Scientist: The target is protein adenylyltransferase from Clostridiales bacterium: MYLKTSFGIMENKILKEYEKKVVAVRLLEMSIAGVTGDFSLNHFISIHKKLFGDVYFFAGEFRKENIAKGSFRFADYRYMENEITRLFQIISKDNIIGNKSIEKDILAEKLAYYSTELNVLHPFREGNGRTIREYIRQMALKLGYIMNYRRISVQEYITASIFSITDISKLKEIYNICLEKIDGI

The starting minibinder is: MSRSDKDFETALEIFRALEEGPKLSKKLLRKWKKIAEKAIKRYRSSDDPEEKLLARAYAVILQAVKRRLR

Predicted complex (target, then binder):
Amino acid sequence: MYLKTSFGIMENKILKEYEKKVVAVRLLEMSIAGVTGDFSLNHFISIHKKLFGDVYFFAGEFRKENIAKGSFRFADYRYMENEITRLFQIISKDNIIGNKSIEKDILAEKLAYYSTELNVLHPFREGNGRTIREYIRQMALKLGYIMNYRRISVQEYITASIFSITDISKLKEIYNICLEKIDGI
Amino acid sequence: MSRSDKDFETALEIFRALEEGPKLSKKLLRKWKKIAEKAIKRYRSSDDPEEKLLARAYAVILQAVKRRLR
């Protein structure tokens, strides 16, 4: 359910606060569920559906309009199907989930690349960041790592994500900080 | 801050502790189990969407606590 009113600023803040609570609970549910799919495009879409299905009517649906953040324009919606299919072909071919002995630095680099490419595509009208972070978290978990996002501030993560459009090194560094090997694996 | 807002913050704090605390006593886990059960009963039948959401949050807590107690 979505609210639009003549007092959009106030109601947008109230809607955003409710959205935050809903998504927080959905993330808790996913945390105890663990890995919820095979990391295909369908798995990525299903994460968005699970997080936002009770908040947005468009949950799990690619946007049908172009969007921007400041001067940065995200991928053209008309080419979204082709571009996102190509990205998931790369993810499948890399098959990092089949490499349980992957070195942490290499894992951080791959995750930073996937996260950045997904963020540049920005396939949904809303909820891209949280969907991407959960997809990345589950991929790390499959490989025996906790992705502890609490090790860095929200601002540091946002800054690194913006910078990753030109250079993924900062986001890779953040992932190296946040990845924690699960004991006994 | 309302009771439900406080209970929501408490749920997040408990879950964070479950994720970060490798050595949680069974006494503490049983205390959290009781807290979660009480919150679920209080909120699951509410007509308020935020209170229904809180019941779901504590259902997650309860599941996590039961897993640790096994």

All structures and outcomes here are computed predictions, with nothing measured in a lab.

The first trial changes the binder's F to Q at position 8, L to I at position 12, L to M at position 53 and A to L at position 64. What happens?

Colleague: Originally, F8 and L53 rest against the target's K21 and V25, with L53 also reaching V22, while L12 grazes target L28 and A64 grazes target I32. The variant greatly underperforms the start, our reference, in silico. It has no reliable placement, possibly because hydrophobic packing is disturbed.

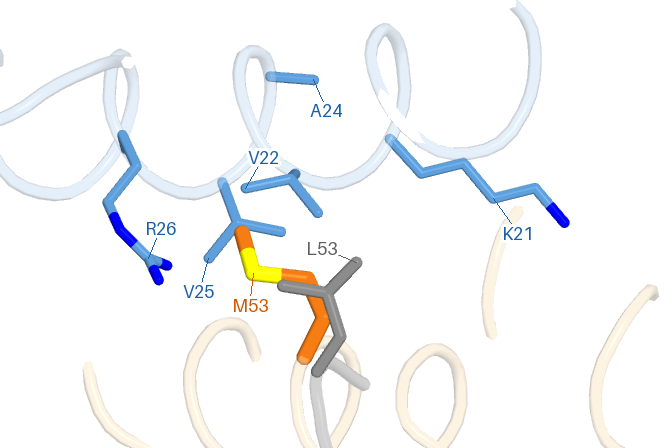
L to M at position 53, overlaid on the earlier pose near target K21, V22 and V25, with the old side chain gray, the new orange and target residues blue. Dashes in these pictures mark polar contacts in a single prediction; a bond that most other predictions lack is treated as absent in the text.

Scientist: What about E to K at position 20 and E to S at position 50?

Colleague: These glutamates form salt bridges with target R150 and K21, respectively, and E50 also touches target Y18. The pair is computed to be strongly unfavorable. K20 finds no steady partner and S50 only brushes Y18, so lost charge pairing is a likely cause.

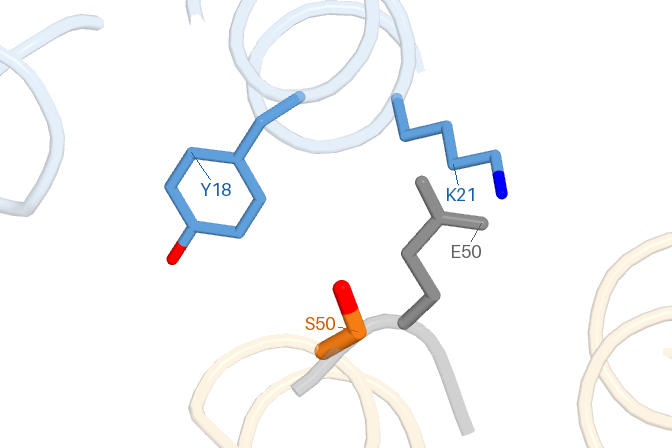
E to S at position 50, beside target Y18 and K21.

Scientist: And R to H at position 16 with E to D at position 20?

Colleague: Both original residues contact target R150. This is predicted to improve binding and becomes the reference. H16 still lies against R150, while D20 keeps the salt bridge and adds a hydrogen bond to target N148. The shorter acid may fit better, and removing arginine may ease repulsion.

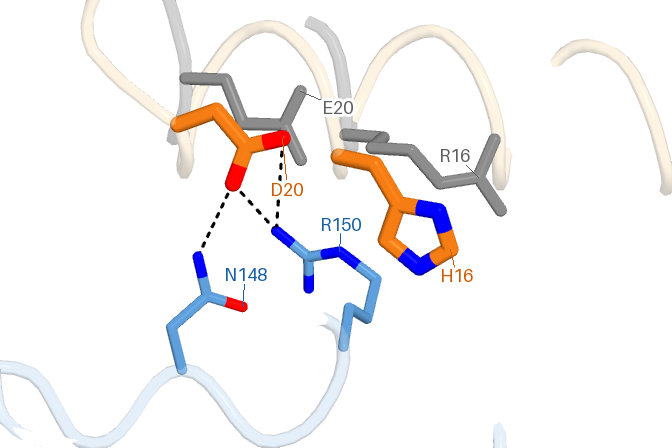
R to H at position 16 and E to D at position 20, with target N148 and R150.

Scientist: Next, E to D at position 19, D to N at position 20, L to W at position 53 and R to Q at position 56?

Colleague: E19 and D20 pair with target R150, R56 pairs with target E29, and L53 covers the target's valines. The modelled interface deteriorates sharply, leaving no dependable pose. Lost charges or tryptophan's bulk could be responsible.

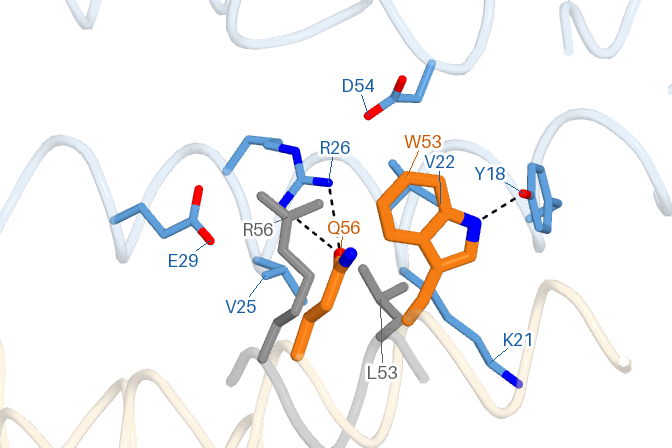
L to W at position 53 and R to Q at position 56, near target V25, R26 and E29.

Scientist: How about L to R at position 53 and R to L at position 56?

Colleague: L53 occupies a largely nonpolar patch, and R56 sits near the target's positive R26 while pairing with its E29. The swap is predicted to be highly deleterious. Docking becomes uncertain, plausibly because it puts charge against valines and removes a salt bridge.

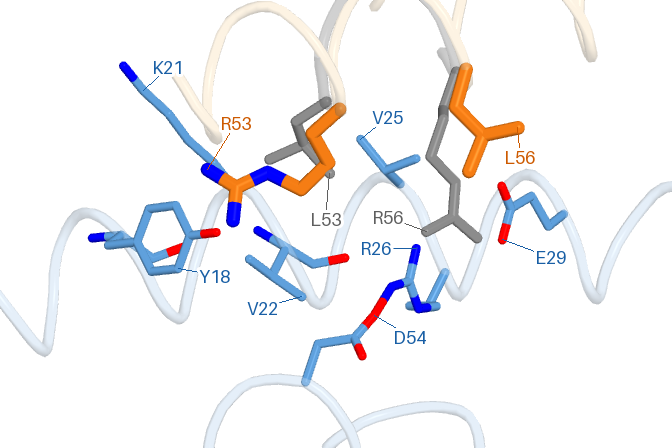
The swap at positions 53 and 56, overlaid on the earlier pose near target V22, V25 and E29.

Scientist: F to S at position 8, with H to Q at position 16?

Colleague: F8 covers target K21 and V25, and H16 meets target R150. This trial underperforms badly in silico, with no trustworthy arrangement. Small, polar serine probably cannot replace the ring's surface, though glutamine may contribute.

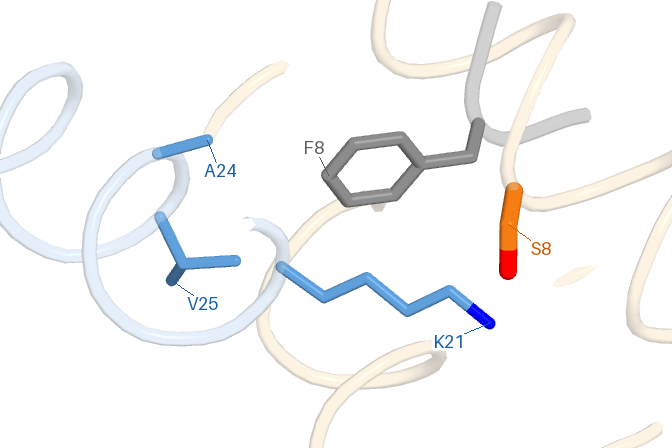
F to S at position 8, by target K21, A24 and V25.

Scientist: What comes of F to L at position 15 and L to Q at position 53?

Colleague: F15 nestles against target L28, S31 and I32, and L53 against the valine patch. The mutations are predicted to impair binding severely. No convincing pose emerges, perhaps because two hydrophobic contacts weaken together.

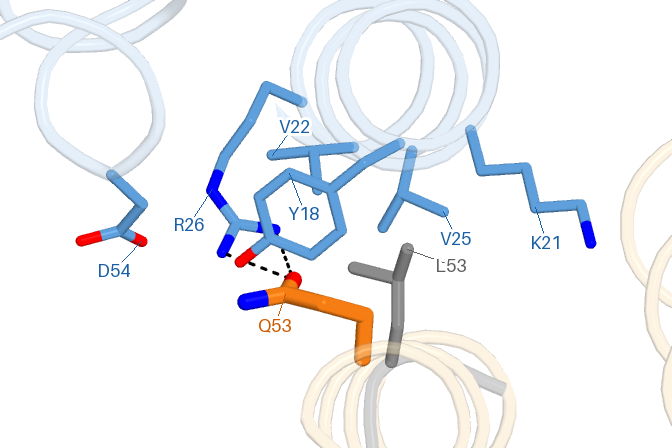
L to Q at position 53, near target K21, V22 and V25.

Scientist: And F to Q at position 8 with L to F at position 53?

Colleague: The original residues share target K21 and V25. The combination is computed to be very unfavorable, and its placement is unresolved. Apparently a ring at 53 does not make up for one lost at 8.

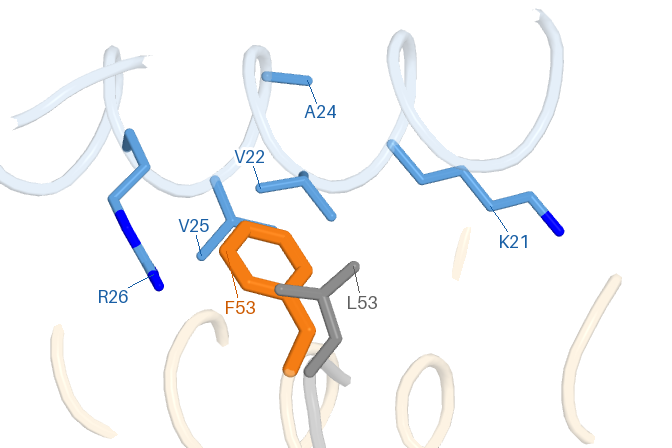
L to F at position 53, overlaid on the earlier pose beside target K21, V22 and V25.

Scientist: What about the binder's K to R at position 26 and I to Q at position 35?

Colleague: Both sit on its second helix, without steady target contact. The variant outperforms the reference in silico and replaces it. Neither new residue engages the target, but F8 gains target A24, L12 gains target L28, and L53 gains target Y18 as E50 loses it. The helices may settle differently, though the contacts don't show why.

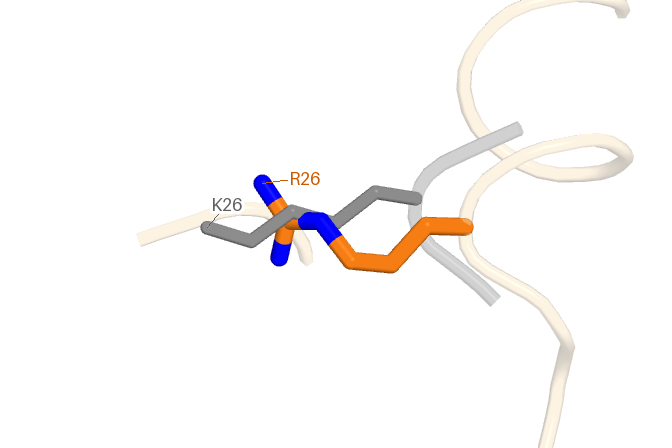
K to R at binder position 26, with no target residue close enough to draw.

Scientist: Now D to E at position 5, F to E at position 8, E to D at position 19 and L to V at position 53?

Colleague: D5 and E19 pair with target K21 and R150, respectively, while F8 and L53 share target V25. The set is predicted to be strongly deleterious, with no reliable docking. A charge at 8 and a shorter side chain at 53 probably undermine packing.

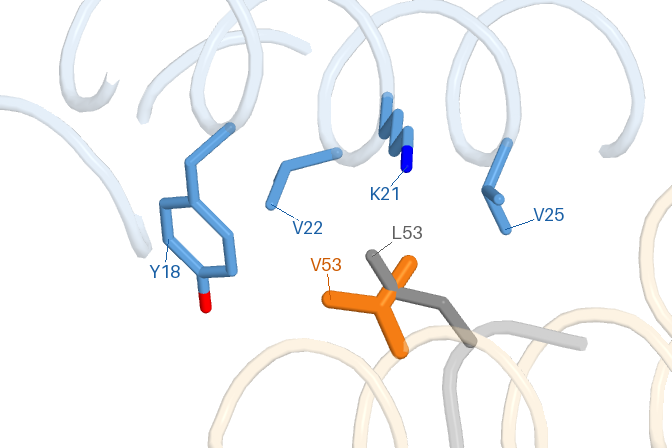
L to V at position 53, with target Y18, K21, V22 and V25.

Scientist: H to R at position 16 and Y to W at position 58?

Colleague: H16 leans on target R150, whereas Y58 has no steady target partner. The modelled interface deteriorates. R16 still touches R150, W58 stays unengaged, and F8 loses target A24. Repulsion between the arginines is plausible, but this trial doesn't isolate it.

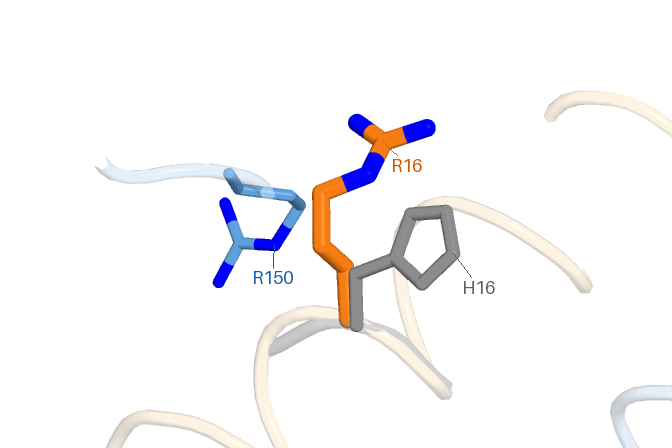
H to R at position 16, beside target R150.

Scientist: How do F to Y at position 15, H to F at position 16, E to M at position 19 and Y to F at position 58 fare?

Colleague: F15 contacts target L28, S31 and I32, H16 meets target R150, and E19 links target S31 and R150. Y58 makes no steady contact. This variant underperforms in silico. Y15 hydrogen-bonds to S31 but loses I32, F16 retains R150, and M19 merely skims target I146. Losing glutamate's polar links may be the cost.

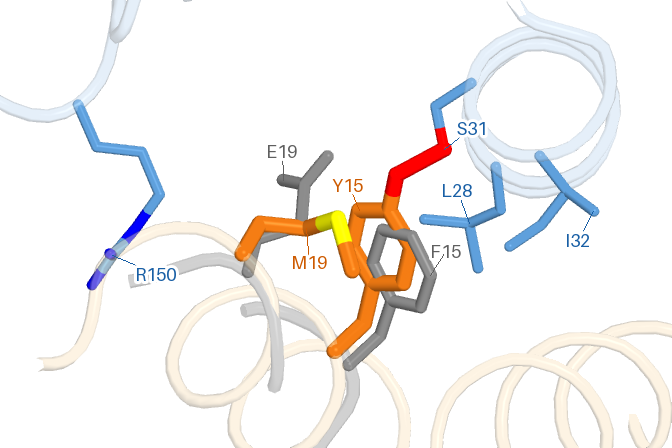
F to Y at position 15 and E to M at position 19, near target L28, S31, I32 and R150.

Scientist: And F to Y at position 15, G to D at position 21, Q to F at position 63 and A to L at position 64?

Colleague: F15 and Q63 both touch target I32, while the binder's G21, in a loop, and A64 lack steady contacts. The set is computed to be favorable and becomes the reference. F63 and L64 press against I32, Y15 hydrogen-bonds to target S31, and D21 stays unengaged. Added nonpolar coverage may outweigh the hydrogen bonds that binder E19 and R67 lose to S31 and the I32 backbone.

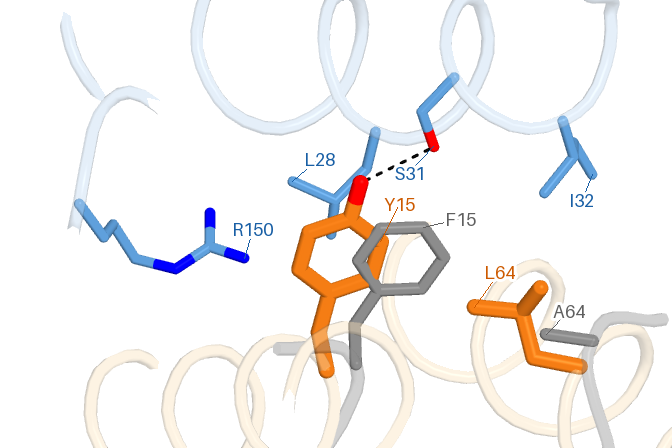
F to Y at position 15 and A to L at position 64, with target L28, S31 and I32.

Scientist: What of F to Y at position 8, E to S at position 19, R to Y at position 56 and L to M at position 64?

Colleague: F8 and L64 provide packing, while E19 and R56 pair with target R150 and E29. These mutations are predicted to impair binding greatly. The pose becomes uncertain, perhaps because neither replacement at 19 or 56 can form a salt bridge.

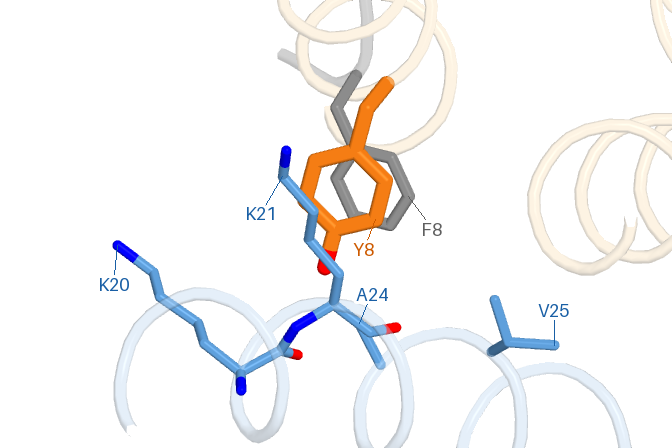
F to Y at position 8, near target K21, A24 and V25.

Scientist: H to N at position 16, with E to D at position 50?

Colleague: H16 touches target R150, and E50 meets target Y18 and K21. The change is predicted to be neutral, so the reference stays. N16 keeps R150, and D50 keeps the K21 salt bridge without Y18, suggesting that charge matters more than length at 50.

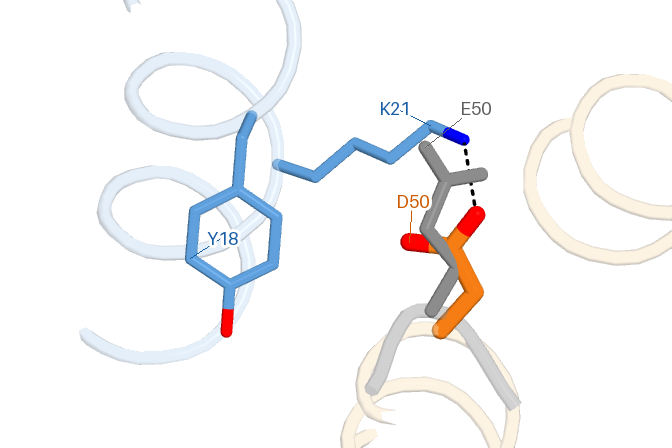
E to D at position 50, beside target Y18 and K21.

Scientist: F to T at position 8 and P to V at position 49?

Colleague: F8 lies across target K21 and V25, and P49 against target Y18. The modelled interface deteriorates. V49 retains Y18, but binder E50 and L53 lose it, and T8 only grazes K21. The missing ring is the likelier cause.

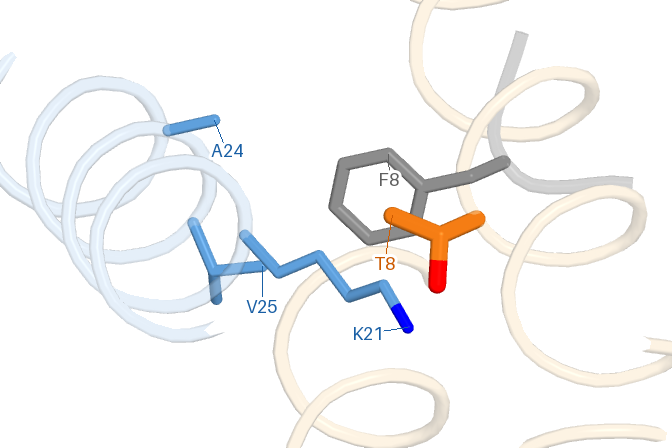
F to T at position 8, by target K21, A24 and V25.

Scientist: Which design is best overall?

Colleague: The one carrying Y15, H16, D20, D21, R26, Q35, F63 and L64, which far outperforms the start in silico and has a confidently modelled interface: MSRSDKDFETALEIYHALEDDPKLSRKLLRKWKKQAEKAIKRYRSSDDPEEKLLARAYAVILFLVKRRLR

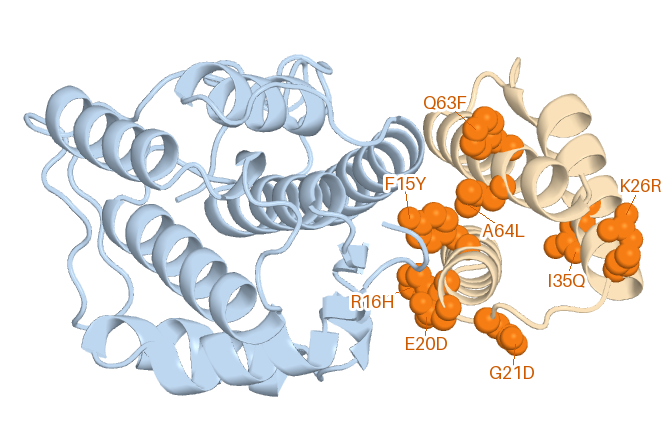
The final complex, with the target pale blue, the binder pale orange and side chains that differ from the start as orange spheres.

Scientist: What does this target want from a binder?

Colleague: The predictions favor hydrophobic coverage of its helical face: F8 and L53 around target V25, L12 and Y15 against target L28, and V60, F63 and L64 around target I32. They also favor complementary charges, with acids at binder positions 5 and 50 for target K21, acids at 19 and 20 for target R150, and R56 for target E29. Histidine or asparagine appears to suit position 16.

They argue against removing those salt bridges or replacing F8 or L53. Every variant that does so underperforms in silico, although none of those mutations appears alone.